The binder covered a largely helical surface of a DUF6841 domain-containing protein from Leptolyngbyaceae, where hydrophobic side chains lay among lysines and arginines. All structures and effects described here came from computation, and none was measured by experiment.

Target: MNDAFTNSKTIASDPLILETFQDYAEAFETLDPSVILPFYQYPAILISEQKPVKITNKIIGWAAFKIAMTRLKRRGYDHSKTESLEVRQVRDNLAIITGTVIRYKKDNSELERFDLNYTLRKVKSDWKIIVGTLLEVAEKSA

Starting 77-residue minibinder: MKKEEEISPASPMKEIDLDNGDSAWIVLFTLKYKENGKEKTKKVIGIFFEDPDNVQLTEKDVKKILKVLKKLKKKLK

Predicted structure:
């Protein structure tokens, strides 16, 4: 526990894994499906406490993200922060990222908070999301 | 499947309220793709249901959907 915290568990993790996920998290803030579609490999699966969403192709993905982003914007979403990201590269072409994502309104009040678990697969030279899991967590006091 | 396929919306996303309380959405898309090394485009209509595994439509629902599809059909060339 007092040694290297996260990356010692994922020896020789490709730094592009974390960079890709952080770019994805930033791109999500645009609330534009077209901007986030390239981060996924299709088919992909989005998992929550509700029914899993199978994203078979880019057309289905565009619609699913547009619906979700429209609802999120209506709830006052403005920006996100990711915390405690841990990367575990489990194979040459497969990695898992865990952590927390917190969504905020424009006034910086917390909208919702999730434990995240994302599976990425390397496709050629790029890491792509194939499974995204967000599980709601009780709001923490500041 | 055509690699590097690019999609973009070519119409606003039209939301339809179904009799059972679910939503449906209809969008026209432009697809860019490569065929024999040449870049090509085509247009397709996407129809999405809130519960895609159990789509049940009344006559009223069908009428609403057909109205939207009829309008978008003109743009499928």
């Amino acid at each position: 526990m007092n040694d290297a915290f996260t990356n010692s568990k994922t020896i020789a993790s490709d730094p592009l894994i974390l960079e890709t996920f952080q770019d994805y998290a930033e791109a999500f803030e645009t609330l534009d499906p077209s901007v986030i579609l390239p981060f996924y490999q299709y088919p992909a699966i989005l998992i929550s406490e509700q029914k899993p969403v199978k994203i078979t192709n880019k057309i289905i993905g565009w619609a699913a993200f547009k619906i979700a982003m429209t609802r999120l914007k209506r709830r006052g979403y403005d920006h996100s922060k990711t915390e405690s990201l841990e990367v575990r590269q489990v194979r040459d072409n497969l990695a898992i990222i865990t952590g927390t994502v917190i969504r905020y309104k424009k006034d910086n009040s917390e909208l919702e908070r999730f434990d995240l678990n994302y599976t990425l697969r390397k496709v050629k030279s790029d890491w792509k999301i194939i499974v995204g899991t967000l599980l709601e967590v009780a709001e923490k006091s500041a | 499947m055509k690699k590097e396929e690019e999609i973009s919306p070519a119409s606003p996303m039209k939301e339809i309220d179904l009799d059972n309380g679910d939503s449906a959405w209809i969008v026209l898309f432009t697809l860019k793709y490569k065929e024999n090394g040449k870049e090509k485009t085509k247009k397709v209509i996407g129809i999405f249901f809130e519960d895609p595994d159990n789509v049940q439509l009344t006559e009223k629902d069908v009428k609403k959907i057909l109205k939207v599809l009829k309008k978008l059909k003109k743009k499928l060339k």

Binder strand residues Ile7, Pro9, Trp25, Val27, Phe29, Leu31 and Phe48 initially rested against the target, mainly around its Ile59, Trp62 and Ile67. Each candidate was made from the best design so far, and all mutations were in the binder.

## Candidate 1

Glu5Asp, Phe29Tyr and Val44Met were combined. Loop residue Glu5 had formed a backbone hydrogen bond with target Lys58, Phe29 had lain against target Ile59 and Trp62, and Val44 had grazed Ile59. Relative to the starting design, this candidate was predicted to bind far worse and was discarded. It could not be placed reliably. A hydroxyl on a hydrophobic patch may have been costly, but no mutation was isolated.

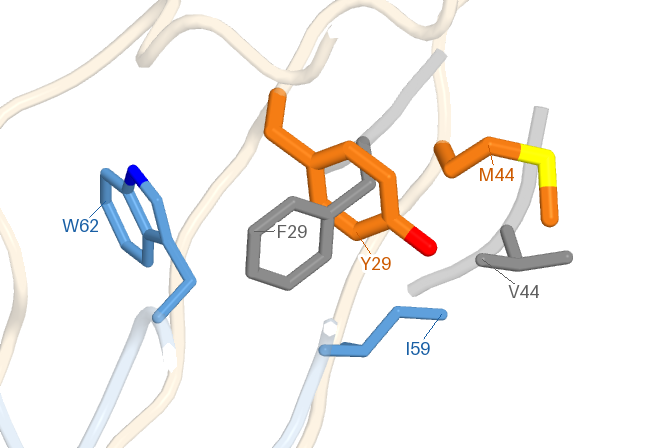
Phe29Tyr and Val44Met near target Ile59 and Trp62, with old side chains gray, new ones orange and target residues blue. Here and below, any dashes link polar atoms that lie close in one sampled model; some don't hold up in repeat predictions, and the text doesn't count them.

## Candidate 2

Lys3Met replaced a loop residue with no lasting target contact. Upon this mutation, the complex was predicted to form about as readily, and Lys3 was kept. Methionine also made no persistent contact, suggesting that the position lay outside the interface.

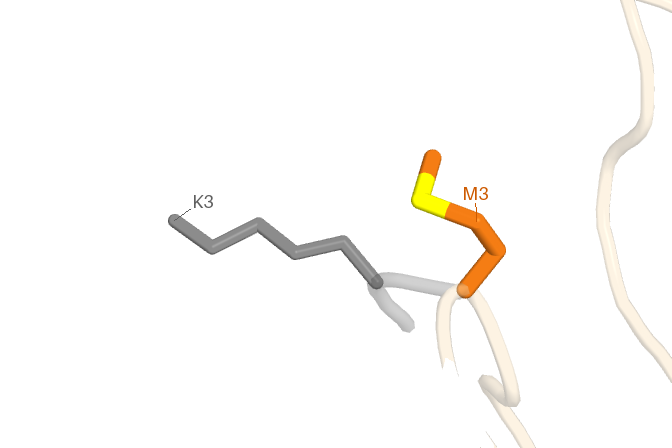
Lys3Met, with the old binder overlaid on the new pose and no target residue near enough to draw.

## Candidate 3

Phe29Ile removed the ring that lay on target Ile59 and Trp62. Predicted binding went down, and Phe29 stayed. No dependable binding arrangement emerged. The smaller, branched isoleucine probably could not cover both residues as the flat ring had.

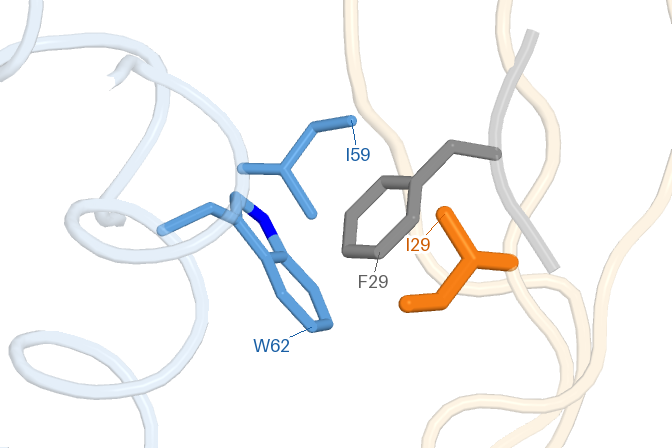
Phe29Ile beside target Ile59 and Trp62.

## Candidate 4

Glu5Lys reversed the charge of the residue hydrogen-bonded to target Lys58, while Val27Ala shortened a strand residue touching target Trp62. Against the best design so far, the pair was expected to bind far worse and was dropped. Its placement was uncertain. Repulsion from Lys58, a gap beside Trp62, or both could have been responsible.

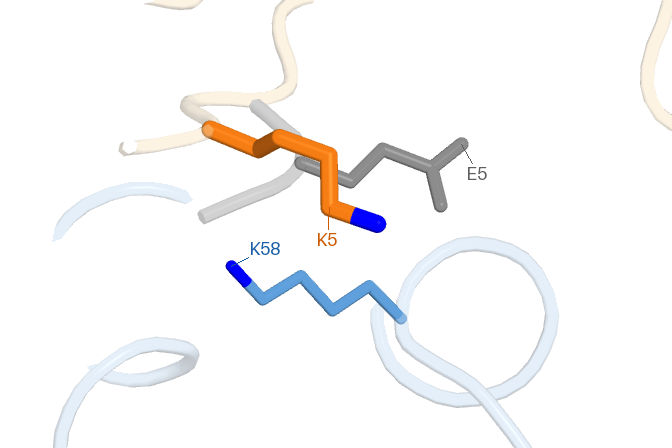
Glu5Lys beside target Lys58.

## Candidate 5

Val27Pro changed the same strand contact with target Trp62. With this mutation, the modelled complex formed less readily, so Val27 remained. Proline still touched Trp62, but the binder shifted. Its Ile7 left target Leu37 and Trp62, its Met13 moved from target Ile67 to Trp62, its Trp25 reached target Lys66, and its Ser23 hydrogen-bonded to target Arg74. Proline lacks a backbone amide hydrogen and may have distorted the strand.

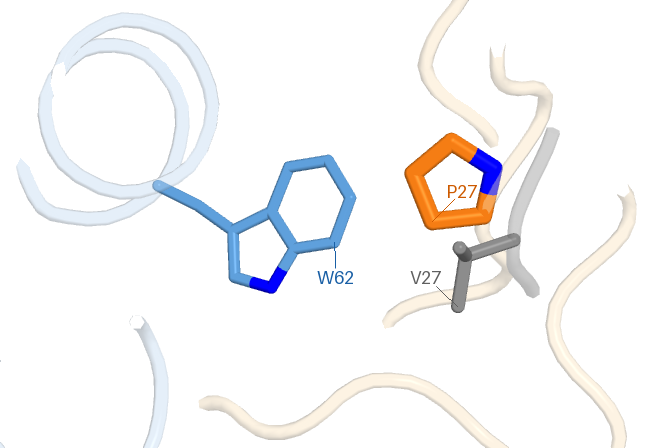
Val27Pro beside target Trp62, with the old binder overlaid on the new pose.

## Candidate 6

Asp51Trp and Asp53Asn neutralized two loop acids. The first had formed a salt bridge with target Lys51, and the second had brushed it. Computed binding fell sharply, and neither was retained. The binder found no well-defined position, plausibly because the lysine lost its charged partners, although the bulk of tryptophan may also have mattered.

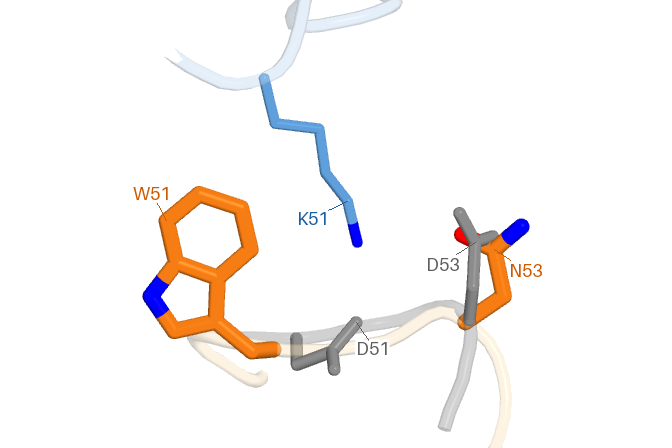
Asp51Trp and Asp53Asn near target Lys51, with the variant overlaid on the earlier pose.

## Candidate 7

Glu50Met replaced a loop acid that only just reached target Arg71. Relative to the best design so far, it was predicted to bind worse and was set aside. No reliable complex was obtained. Even a loosely placed negative charge may have been useful near the arginine.

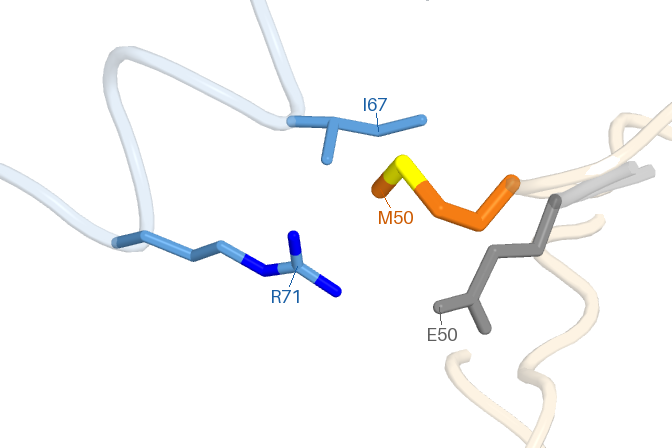
Glu50Met near target Ile67 and Arg71.

## Candidate 8

Trp25Val and Leu31Tyr altered strand residues resting on target Ile67 and Ile59, respectively. Upon these mutations, the complex was predicted to form far less readily, and both were rejected. The binding arrangement was unresolved. Valine offered much less surface than tryptophan, and tyrosine may have crowded Ile59, but their effects could not be separated.

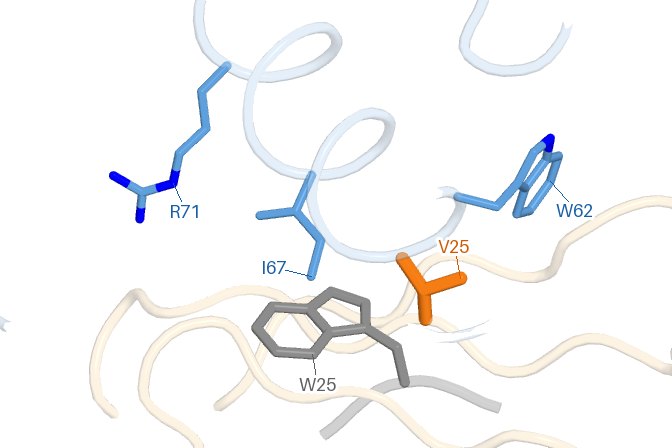
Trp25Val near target Trp62, Ile67 and Arg71.

## Candidate 9

Glu50Asp shortened the acid at the fringe of target Arg71 by one methylene. Predicted binding went up, and this became the best design so far. Asp50 formed a salt bridge with Arg71. Elsewhere, binder Glu15 paired with target Arg74 and binder Trp25 reached target Thr70, while binder Phe48 left target Ile60. The shorter, less flexible side chain probably held its charge in a better place, settling the neighboring residues onto the helix.

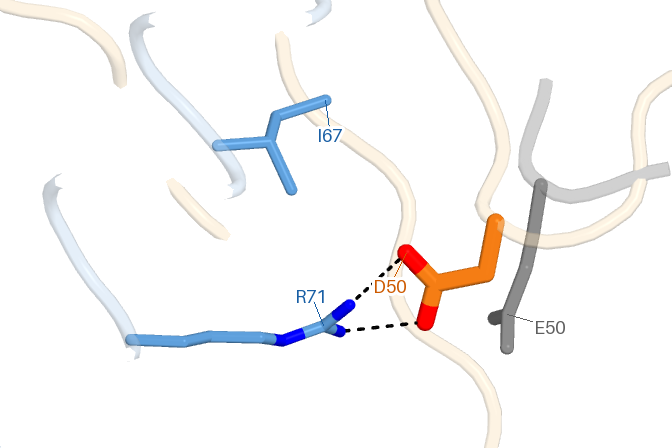
Glu50Asp near target Ile67 and Arg71.

## Candidate 10

Trp25Phe reduced the ring system that now spanned target Ile67, Thr70 and Arg71. Compared with candidate 9, it was expected to bind worse, and Trp25 was kept. Phenylalanine reached only Ile67, suggesting that the breadth of the indole mattered beyond aromatic character alone.

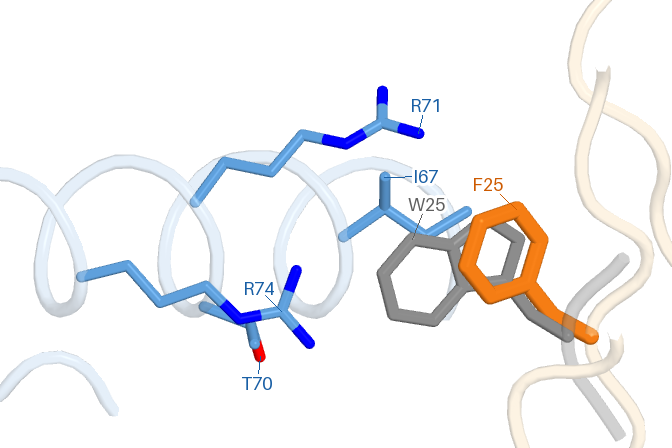
Trp25Phe near target Ile67, Thr70, Arg71 and Arg74.

## Candidate 11

Glu5Leu was paired with Leu31Asn. Glu5 by now only skimmed target Lys58, and Leu31 lay against target Ile59. With this pair, the modelled complex formed less readily, and neither was adopted. Leu5 remained marginal, and Asn31 made no lasting contact. Binder Ile7 lost target Trp62 and binder Trp25 lost target Thr70, though binder Phe48 regained target Ile60. Polar asparagine probably suited Ile59 poorly, but it was not tested alone.

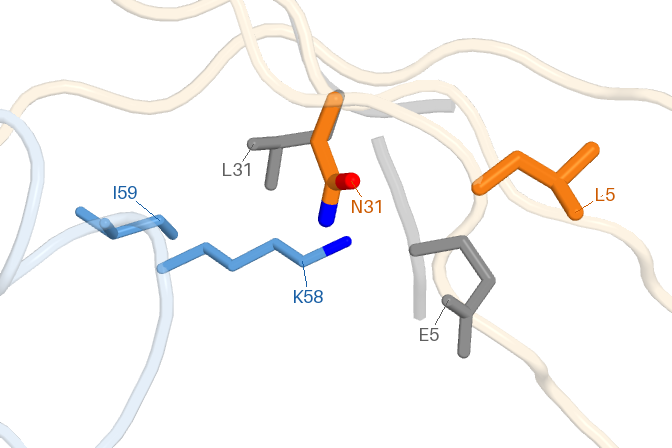
Glu5Leu and Leu31Asn near target Lys58 and Ile59.

## Candidate 12

Phe48Trp, Asp51Glu and Asp53Ala were introduced together. Phe48 had rested on target Ile59 and Ala63, and both aspartates now formed salt bridges with target Lys51. Computed binding dropped steeply, and the set was discarded. The binder could not be positioned with confidence. The larger ring may not have fitted, or lengthening one acid and removing the other may have disrupted the charge pairing.

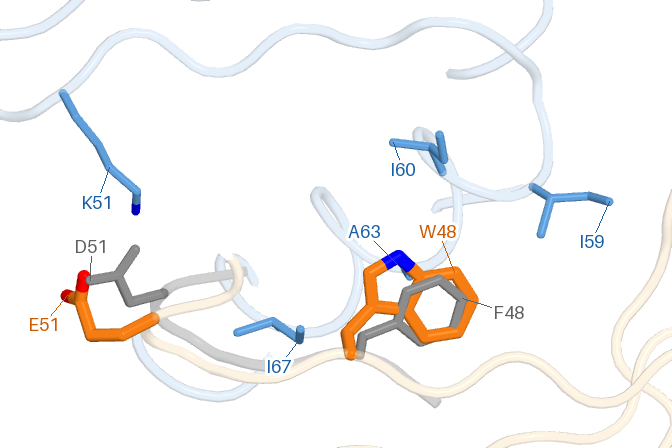
Phe48Trp and Asp51Glu near target Lys51, Ile59, Ile60, Ala63 and Ile67.

## Candidate 13

Asp50Gln put a longer, neutral amide in place of the acid bridging to target Arg71. Relative to the best design so far, it was predicted to bind far worse, so Asp50 stayed. Gln50 had no stable contact. Binder Glu15 and Trp25 lost target Arg74 and Thr70, respectively, while binder Phe48 returned to target Ile60. This reversal of the changes in candidate 9 suggested that a short acid anchored the whole region.

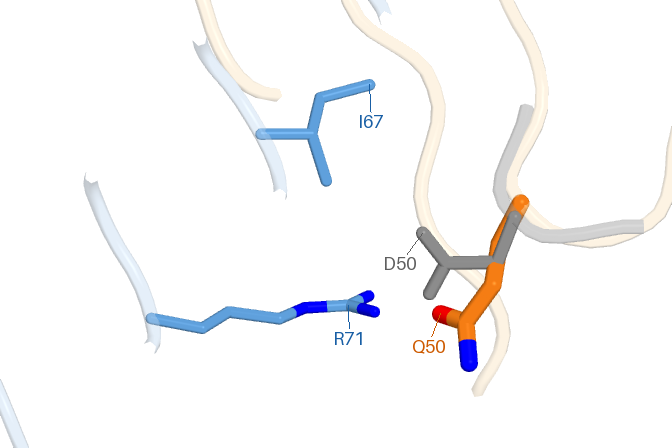
Asp50Gln near target Ile67 and Arg71.

## Candidate 14

Ile7Val, Ser23Asn and Trp25His changed three strand positions. On the target, Ile7 had contacted Lys58, Ile59 and Trp62, Ser23 had grazed Arg71, and Trp25 had covered Ile67, Thr70 and Arg71. Upon these mutations, the complex was predicted to form far less readily, and none was kept. Val7 missed Trp62, Asn23 remained peripheral, and His25 held only Ile67. Binder Glu15 lost target Arg74, and binder Phe48 regained target Ile60. The smaller ring probably contributed, as in candidate 10.

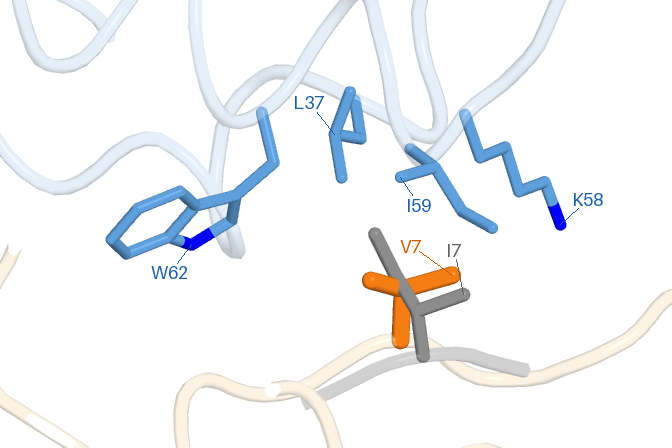
Ile7Val near target Leu37, Lys58, Ile59 and Trp62.

## Candidate 15

Glu5Tyr was combined with Thr41Ile. Glu5 had lightly touched target Lys58, and strand residue Thr41 had no persistent contact. Predicted binding rose, and both were carried forward. Tyr5 lay against Lys58 and formed a backbone hydrogen bond with it, while Ile41 stayed clear of the target and binder Ile7 lost target Trp62. A ring against the lysine's aliphatic stem could explain the gain, although an indirect effect of Ile41 was not excluded.

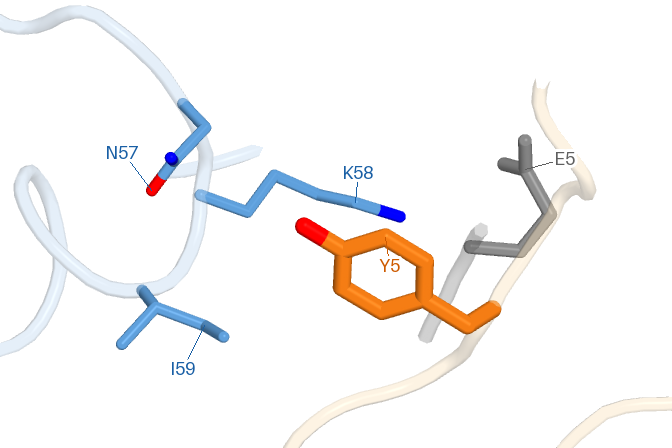
Glu5Tyr near target Asn57, Lys58 and Ile59.

## Candidate 16

Glu4Asn, Glu15Val and Asp50Glu changed three acids. Glu4 had brushed target Lys58, while Glu15 and Asp50 had formed salt bridges with target Arg74 and Arg71, respectively. Compared with candidate 15, the combination was expected to bind far worse and was dropped. No trustworthy placement resulted. Both arginine pairings were probably compromised, consistent with the earlier preference for aspartate at position 50.

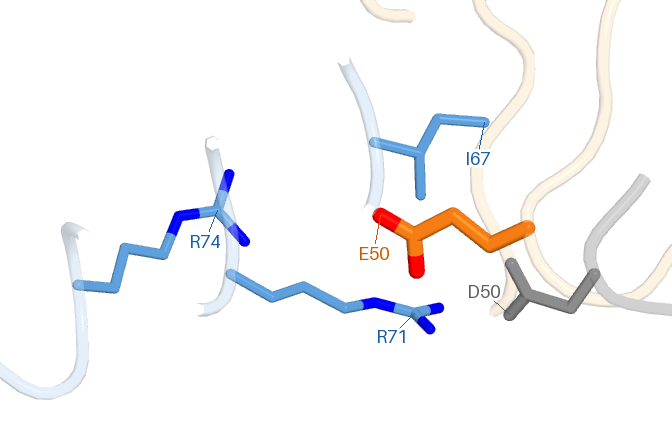
Asp50Glu near target Ile67, Arg71 and Arg74.

## Candidate 17

Asp17Pro and Val44Ile in the strands were combined with Lys75Arg in the binder's helix. None of the old residues had a lasting target contact. With these mutations, the modelled complex formed more readily, and all were carried forward. Ile44 just reached target Ile59, which binder Tyr5 now also contacted, whereas Pro17 and Arg75 stayed off the interface. Fuller coverage of Ile59 may have helped, but these small contact changes did not clearly explain the gain.

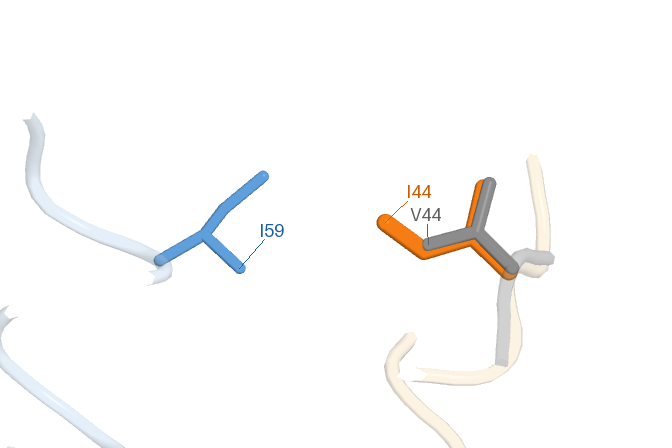
Val44Ile beside target Ile59.

## Candidate 18

Tyr5Glu and Phe48Met removed two rings. Tyr5 had rested on target Lys58 and Ile59, with a backbone hydrogen bond to Lys58, and Phe48 had contacted target Ile59 and Ala63. Computed binding fell markedly, and both were rejected. Glu5 kept only the hydrogen bond, and Met48 lay on target Ile60 and Ala63. Binder Ile44 pressed closer to Ile59, while binder Asp53 no longer lay against target Lys51. Withdrawing both rings from Ile59 was a likely cause.

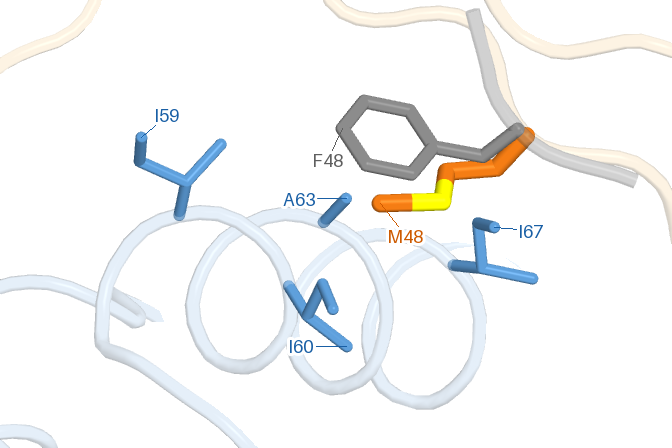
Phe48Met near target Ile59, Ile60, Ala63 and Ile67.

## The resulting design

Candidate 17 was the best overall, carrying Glu5Tyr, Asp17Pro, Thr41Ile, Val44Ile, Glu50Asp and Lys75Arg. It was predicted to bind far better than the starting design, with a confidently modelled interface.

Final sequence: MKKEYEISPASPMKEIPLDNGDSAWIVLFTLKYKENGKEKIKKIIGIFFDDPDNVQLTEKDVKKILKVLKKLKKRLK

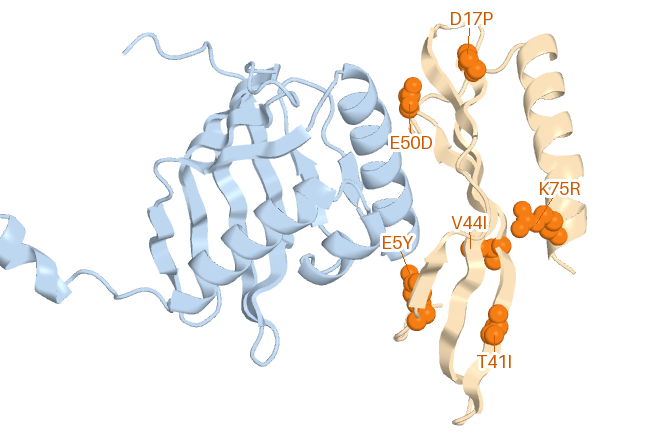
The final complex, with the target pale blue, the binder pale orange and side chains differing from the start as orange spheres.

The predictions favored a hydrophobic center flanked by acids. Binder Tyr5, Ile7, Phe29 and Phe48 surrounded target Ile59, while binder Pro9, Met13, Val27 and Phe29 covered target Trp62. Single mutations supported phenylalanine at position 29, valine over proline at 27, and a tryptophan at 25 broad enough to span target Ile67, Thr70 and Arg71. Support for the rings at 5 and 48 and for leucine at 31 came only from combined mutations.

Around this center, the predictions favored negative charge, most clearly a short aspartate at binder position 50 facing target Arg71. Binder Glu15 paired with target Arg71 and Arg74, and binder Asp51 and Asp53 with target Lys51, although these acids were never changed singly. The changes to avoid, by the same predictions, were shrinking the central hydrophobic side chains or making them polar, placing proline at position 27, neutralizing the salt-bridging acids, and lengthening Asp50.